# A helical minibinder on a fungal HD/PDEase domain

The surface covered by the binder was formed mostly by helices of an HD/PDEase domain-containing protein from Dikarya. It offered a stretch of aromatic and aliphatic side chains, bordered by charged residues and adjoining loops.

Target sequence: MCPTFTLDNASNPSTSDIPQCVPSDPISRSAYAVAASHLPPAILNHSLRVWIYARTLFTSQSQSQSETIEPPHRLALLFTACIMHDIGAIPAFAHIGSVDELQRFEIEGADAAVAQLKSSGDPSISPVDIDEVWRAIALHTTPQIAERMGGMVRIVRLAVLTDFGRGDVEESVRKEVESQFGRLEIEKVLGDAIVKQALDSPMPEKKAPAASWPNNLLEARRAHSERDGVNKRS

Starting sequence of the 77-residue minibinder: SEKFDKLTATEQKEYNTEMIEINAEEIEELAEELEEVIEAGDSPENQERAEELLRQINAVDDEKFESQFKLLVRLMI

Modelled complex:
């Protein structure tokens, strides 16, 4: 149930740095390498916890009642969506240097994951597969709609909510997952990164559009800063 | 203030109500004491006390903001 990794699996130098929960196929290993080289520890750990929760949801759905045809690399696609879902929050992927390229971090991450999958050159990855990964990442902060879309989109959304305390995971399972991949103040690290890229951009409203999760965070920070700088602490 | 005005009326009301309720519960005692110190005059002792109360009010407000920000991240709405 919880991810299993042992120090014995770490005897190979190149595999000793890869958590055992990472699938062994080339698609997953390649996505992990990109994420591990760019994500700060808090966000990498969060993404790995999301993968563990998503894998559980996926396995329970597909094993018992699925009438759909599953692509042979389905878990690798899900892993890619999970491990890369917040990579758009990182400065290297934020594209804030040009007004014409400004888009919210969810889309930046979705675009990066698509580029990663296309770079694999694996002909079994179809355009439908690529679109589903894109939608899972692009919509992961969009309440109600993502949950109603089903498939990988719903699974990634629910797994993210689970890591923020809004899922049905048993407390003992949550504690075990978090002991393996510590939280490292993920709420602050991720929230600050999203607010910073909007404030650093020439048009914050494109990075944090109205009625979006990034905009909720941006406006809260602005309201607080205005009270500290203007009000006499009423 | 720049982007707060772009929230929907419902979102603005919900956000303002939470922030007002949390901050008012702890800050009001300090603010009342600050008013009393200001009304007592401009002595060096009163100026020092006023500055201390302002530091305490700011520390409480910052702590409550960090808790609210964490909640906003976790809500993901």
């Amino acid at each position: 149930m919880c991810p299993t990794f042992t120090l014995d699996n770490a005897s190979n130098p190149s595999t000793s740095d890869i958590p055992q929960c990472v699938p062994s196929d080339p698609i997953s290993r390649s996505a992990y390498a990109v994420a591990a080289s760019h994500l700060p520890p808090a966000i990498l750990n969060h993404s790995l916890r999301v993968w563990i929760y998503a894998r559980t949801l996926f396995t329970s759905q597909s094993q018992s009642q699925s009438e759909t045809i599953e692509p042979p690399h389905r878990l690798a696609l899900l892993f890619t969506a999970c491990i890369m879902h917040d990579i758009g929050a990182i400065p290297a992927f934020a594209h804030i240097g040009s007004v014409d390229e400004l888009q919210r971090f969810e889309i930046e991450g979705a675009d990066a994951a698509v580029a990663q999958l296309k770079s694999s050159g694996d002909p079994s990855i179809s355009p439908v597969d690529i679109d589903e990964v894109w939608r899972a990442i692009a919509l992961h902060t969009t309440p109600q709609i993502a949950e109603r879309m089903g498939g990988m989109v719903r699974i990634v959304r629910l797994a993210v909510l689970t890591d923020f305390g809004r899922g049905d995971v048993e407390e003992s399972v949550r504690k075990e997952v978090e002991s393996q991949f510590g939280r490292l103040e993920i709420e602050k690290v991720l929230g600050d990164a999203i607010v910073k890229q909007a404030l650093d951009s020439p048009m914050p409203e494109k990075k944090a559009p109205a009625a979006s999760w990034p905009n909720n965070l941006l406006e809260a920070r602005r309201a607080h800063s205005e009270r500290d700088g203007v009000n006499k602490r009423s | 203030s720049e982007k707060f005005d772009k929230l929907t009326a419902t979102e603005q009301k919900e956000y303002n109500t939470e922030m007002i309720e949390i901050n008012a519960e702890e800050i009001e005692e300090l603010a009342e004491e600050l008013e009393e110190v200001i009304e007592a005059g401009d002595s060096p002792e009163n100026q020092e006390r006023a500055e201390e109360l302002l530091r305490q009010i700011n520390a409480v407000d910052d702590e409550k903001f960090e808790s609210q920000f964490k909640l906003l991240v976790r809500l993901m709405i």

All structures and effects described here came from computation, and none from experiment.

In the starting model, the binder laid its third helix across this surface. Its Phe65 rested on target Ala220, Arg221 and His224, and its Phe69 on target Gly191, Val195 and Leu217. Nearer the C-terminus, binder Val73 and Met76 met target Phe164 and Trp213. Each candidate was made from the best design so far, called the working design, and compared with it.

## The outskirts of the interface

Carrying K3P, the binder formed a predicted interaction with the target that roughly matched that of the starting design. Neither lysine nor proline at this site in the first helix made steady contact with the target. The binder shifted and its Asp61 lost a hydrogen bond to target His224, at no evident net cost. The mutation was not kept.

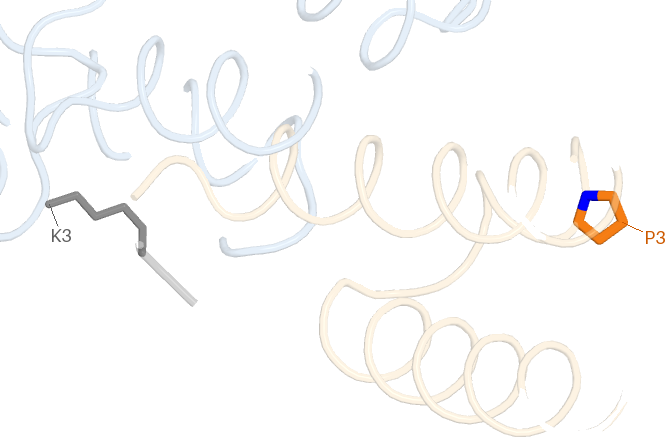
K3P is shown with the old binder overlaid on the new pose, the old side chain gray and the new one orange; target residues, blue in other close-ups, were too distant to draw. The close-ups each come from a single predicted structure, whose polar contacts are dashed; only those that persist from model to model count as bonds in the text.

Relative to the working design, M19E with I77M did not appreciably alter the modelled association. Position 19, in the second helix, had no steady partner in either form. The terminal Ile77 had leaned on target Pro143 and made a backbone hydrogen bond to target Asn216, whereas methionine, in a shifted pose, only grazed that area. Those terminal contacts therefore seemed to contribute little. Both mutations were set aside.

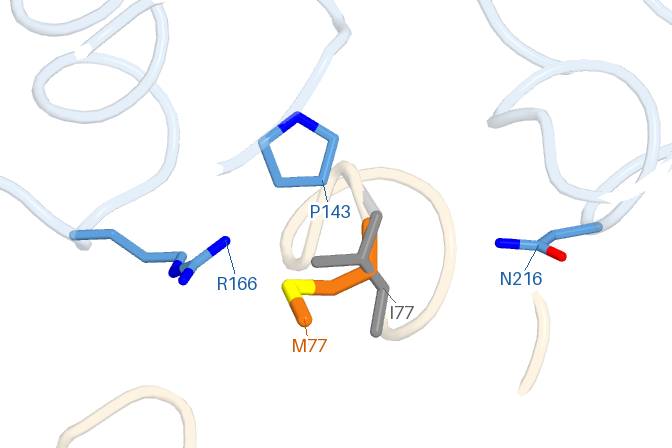
I77M is shown with target Pro143, Arg166 and Asn216.

The K3M, L7F and I27W mutations together left predicted affinity about where it was. Binder Met3 reached target Asn216, while positions 7 and 27 remained without lasting contacts. As the binder moved, its Glu66 gained a salt bridge to target Lys188, but its Asp61, Leu72 and Arg74 lost hydrogen bonds. Gains and losses may have cancelled, and the working design stayed.

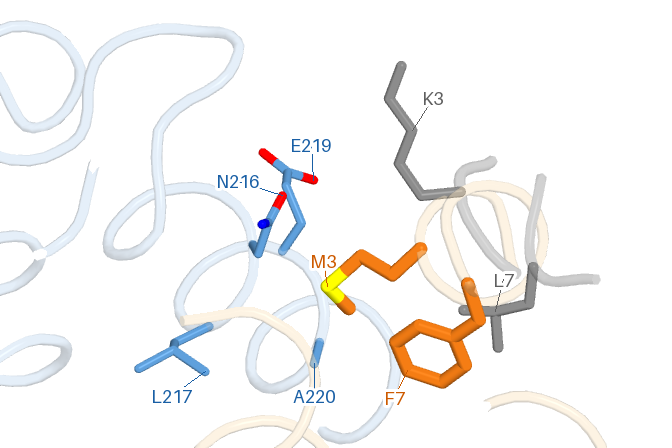
K3M and L7F are shown near target Asn216, Leu217, Glu219 and Ala220, with the old binder overlaid on the new pose.

When S1R was put into the binder, computed affinity held. The N-terminal residue found no regular partner as serine or arginine. Elsewhere, binder Lys6 touched target Glu171 and binder Glu66 paired with target Lys188, without apparent benefit. Ser1 was retained.

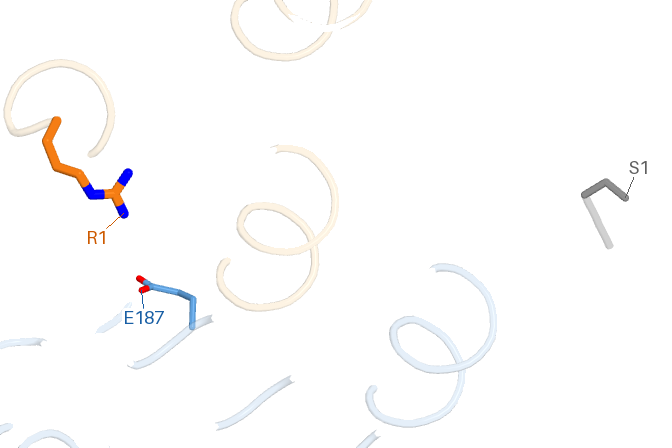
S1R is shown with target Glu187, the old binder overlaid on the new pose.

Carrying E2W, K3N and M19Y, the binder was predicted to hold the target about as well as the working design did. Of the new residues only Trp2 made contact, against target Ala220. The pose changed, adding salt bridges from binder Glu66 and Lys70 but removing hydrogen bonds to target His224 and Trp213. Exposed ion pairs compete with water, which may explain why more of them brought no net advantage. The candidate was dropped.

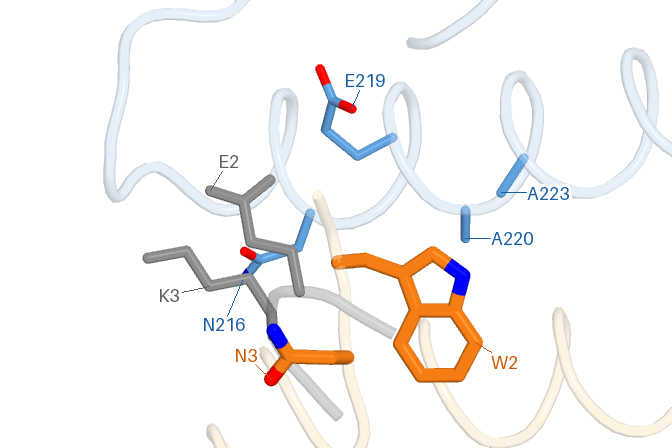
E2W and K3N are shown near target Asn216, Glu219, Ala220 and Ala223, with the old binder overlaid on the new pose.

Relative to the working design, Y15W left the computed association essentially unchanged. This second-helix site did not engage the target with either ring, so the larger one presumably had nothing to add to the interface. The starting sequence remained the working design.

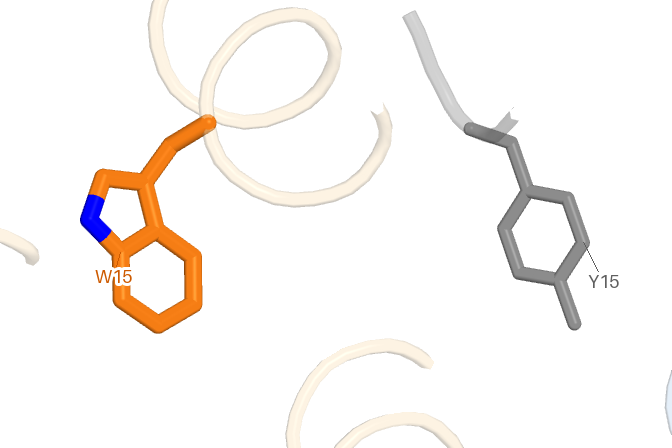
Y15W is shown with the old binder overlaid on the new pose and no target residue near enough to draw.

## The third helix and the terminal pocket

The F69W mutation compromised predicted affinity. Binder Phe69 had fitted against target Gly191, Val195 and Leu217, where the absence of a side chain on glycine plausibly left room for a phenyl ring. The tryptophan variant could not be placed reliably, so its contacts were unknown, although the indole may simply have been too large. Phe69 was retained.

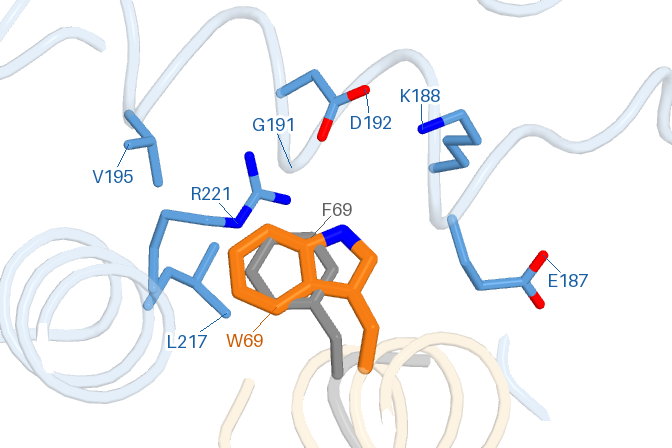
F69W is shown among target residues including Gly191, Val195, Leu217 and Arg221.

When M76S and I77L were put into the binder, expected affinity rose. Met76 had occupied a pocket lined by target His140, Thr141, Val160, Phe164 and Trp213. In the new pose, Leu77 took over most of that pocket, also reached target Leu161, and inherited the backbone hydrogen bond to target Arg157. The small, polar Ser76 hydrogen-bonded to target Trp213 and lay against target Asn216. This division of roles probably suited the site, though neither mutation could be credited alone. The candidate became the working design.

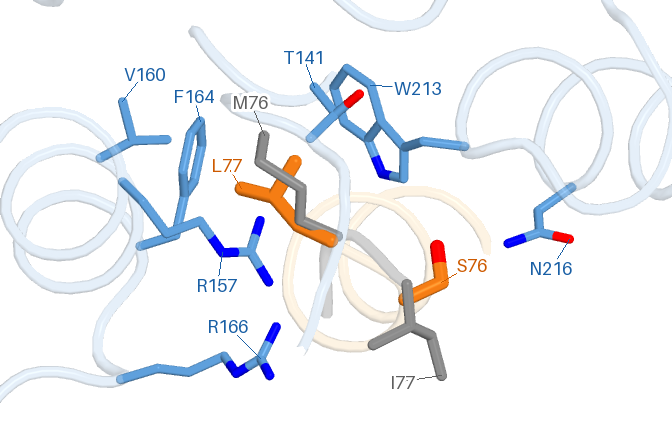
M76S and I77L are shown with target Thr141, Arg157, Val160, Phe164, Arg166, Trp213 and Asn216.

Carrying L77I, the binder formed a far stronger predicted interaction than the working design. Isoleucine kept the contacts with target Thr141, Phe164, Trp213 and Arg157, gave up target Val160 and Leu161, and added a backbone hydrogen bond to target Arg166. Far along the chain, binder Phe4, Thr8 and Ala9 engaged target Glu185, Lys175 and Glu178, respectively. The gain may have reflected this broader seating more than any preference of the pocket for isoleucine. Ile77 was carried forward beside Ser76.

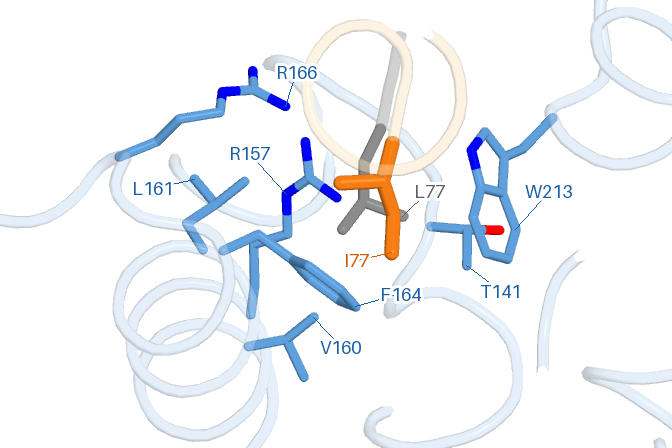
L77I is shown with target Thr141, Arg157, Val160, Leu161, Phe164, Arg166 and Trp213.

Relative to the working design, K70T with L72G greatly weakened the modelled association. Thr70 still touched target Glu187 but lacked the salt bridge that lysine had made to target Glu185. Gly72 lost the leucine's contact with target Leu217, and binder Phe69 and Val73 each lost some nonpolar packing too. Glycine, and to a lesser degree threonine, favor helices poorly, so the whole segment may have loosened. The two effects were not separated, and both mutations were rejected.

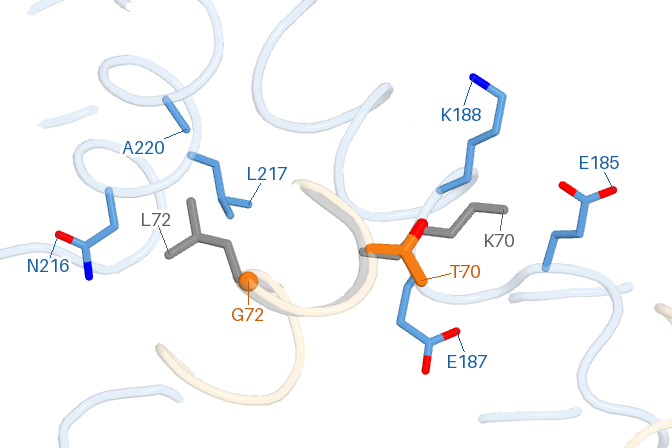
K70T and L72G are shown with target Glu185, Glu187, Lys188, Asn216, Leu217 and Ala220.

The I77D mutation severely compromised computed affinity. Isoleucine had nestled against target Thr141, Phe164 and Trp213, and with aspartate no dependable arrangement of the complex emerged. Burying a carboxylate against aromatic rings was probably too costly, even with target Arg157 and Arg166 nearby. The working design was unchanged.

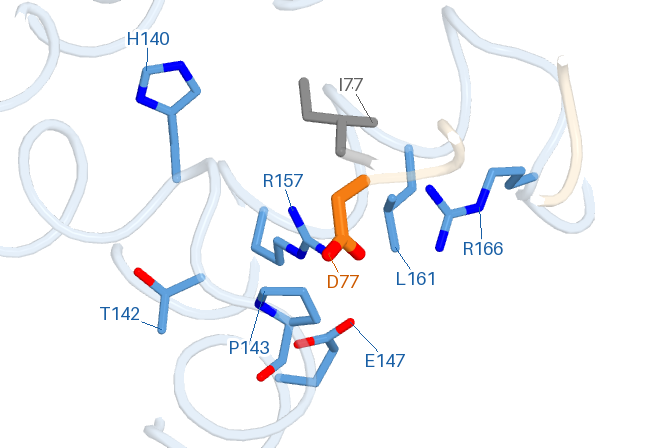
I77D is overlaid on the earlier pose, near target residues including His140, Pro143, Glu147, Arg157 and Arg166.

## The flanks of the third helix

When L75E was put into the binder, predicted affinity rose. Leu75 had made only a backbone hydrogen bond to target Arg166, and glutamate merely brushed that residue. Elsewhere, binder Thr8 settled against target Arg174 and binder Ser76 against target Asn216. The contacts did not clearly explain the gain, though an acid near an arginine could have helped through longer-range attraction. Glu75 joined the working design.

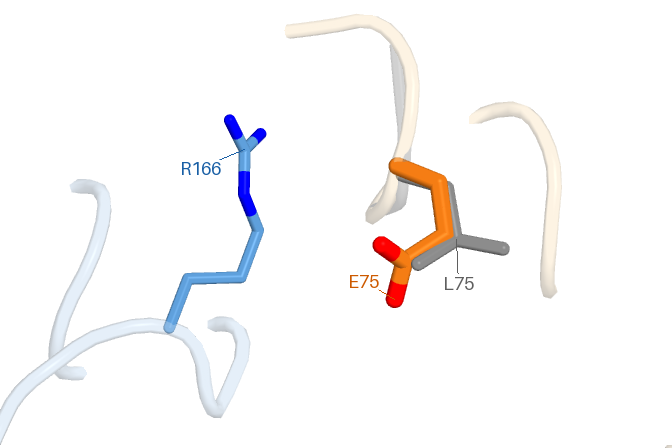
L75E is shown beside target Arg166.

Carrying E66R, the binder made a modelled interaction on a par with that of the working design. Glu66 had formed salt bridges with target Lys188 and Arg221, whereas arginine found no stable partner. Tolerance of a full charge reversal suggested that these bridges were worth little. The mutation was not adopted.

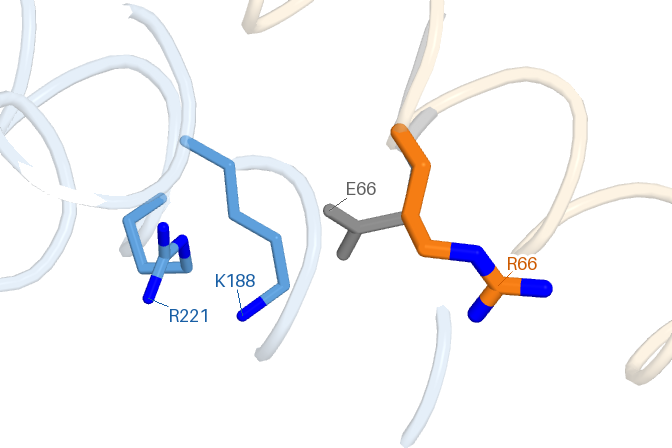
E66R is shown with target Lys188 and Arg221.

Relative to the working design, F65V with L72V weakened the predicted association. Phe65 had spanned target Ala220, Arg221 and His224, but valine reached only the histidine, which also lost its hydrogen bond with binder Asp62. Val72 touched target Asn216 and Ala220 in place of Leu217. The shorter side chains probably covered this target helix less well, although the share of each was unresolved. Neither was kept.

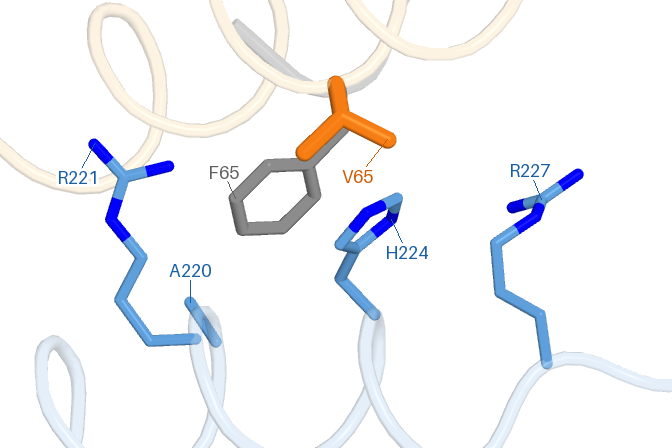
F65V is shown with target Ala220, Arg221, His224 and Arg227.

## Contacts at the two ends of the binder

The F4Y, L54Q and I77L mutations together boosted computed affinity. Tyr4 lay on target Glu185 as phenylalanine had, and Gln54 skimmed target Asn231, where Leu54 by then had no steady contact. Leu77 kept all the partners of isoleucine, including target Arg166, which the earlier leucine had lacked. Binder Asp5 gained contact with target Leu184 and a hydrogen bond to the backbone of target Glu185. Binder Ser76 moved its hydrogen bond from target Trp213 to Asn216, while binder Thr8 released target Glu171 and Arg174.

No single mutation could be credited. Since isoleucine had earlier far outperformed leucine, either that preference depended on context or the other mutations outweighed it. All three were carried forward.

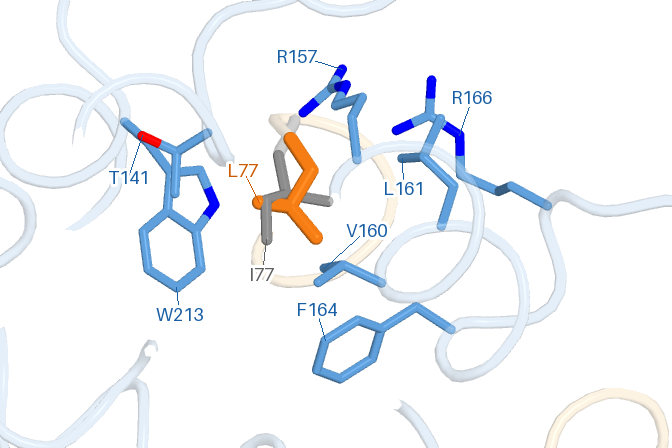
I77L is shown with target Thr141, Arg157, Val160, Leu161, Phe164, Arg166 and Trp213.

When L77V was put into the binder, expected affinity held. Valine no longer reached target Phe164, but it still met target Thr141 and Trp213 and preserved the backbone hydrogen bonds to target Arg157 and Arg166. Binder Ser76 returned its hydrogen bond to target Trp213. A smaller nonpolar side chain apparently sufficed with the backbone so anchored. Leu77 stayed.

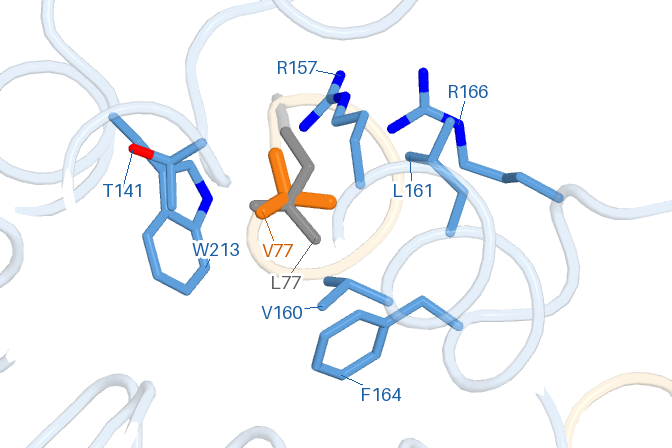
L77V is shown with target Thr141, Arg157, Val160, Leu161, Phe164, Arg166 and Trp213.

## The interface as a whole

The best design overall differed from the start by F4Y, L54Q, L75E, M76S and I77L. It was predicted to bind far more strongly, and its interface was modelled with confidence.

Final sequence: SEKYDKLTATEQKEYNTEMIEINAEEIEELAEELEEVIEAGDSPENQERAEELQRQINAVDDEKFESQFKLLVRESL

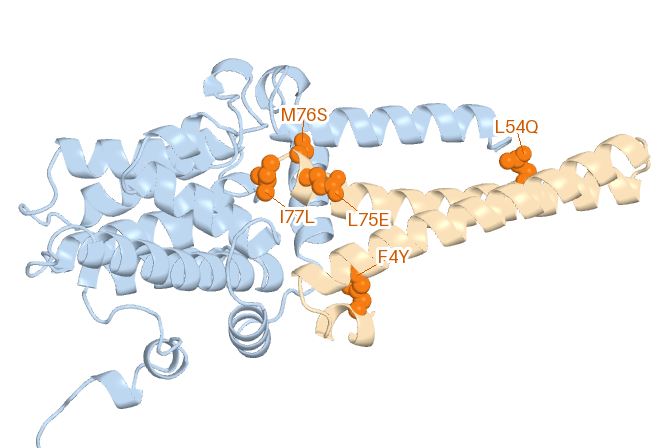
The whole final complex is shown with the target pale blue, the binder pale orange and the side chains that differ from the start as orange spheres.

The predictions favored a binder whose third helix presented a continuous nonpolar face, with Phe65 and Phe69 followed by Leu72 and Val73. At the C-terminus they favored a small polar residue at 76 together with a branched aliphatic one at 77, its side chain in the pocket by target Trp213 and its backbone held by target Arg157 and Arg166. Along the border, the best design placed Lys70 and Arg74 against target Glu185 and Glu187, an acid at 75 near target Arg166, and Tyr4 and Asp5 on the target loop around Glu185.

The changes the predictions disfavored were tryptophan at binder position 69, aspartate at 77, and the paired shortening of side chains at 70 and 72 or at 65 and 72. They were largely indifferent to the charge at 66, and gave no reason to add bulk at sites that did not reach the target.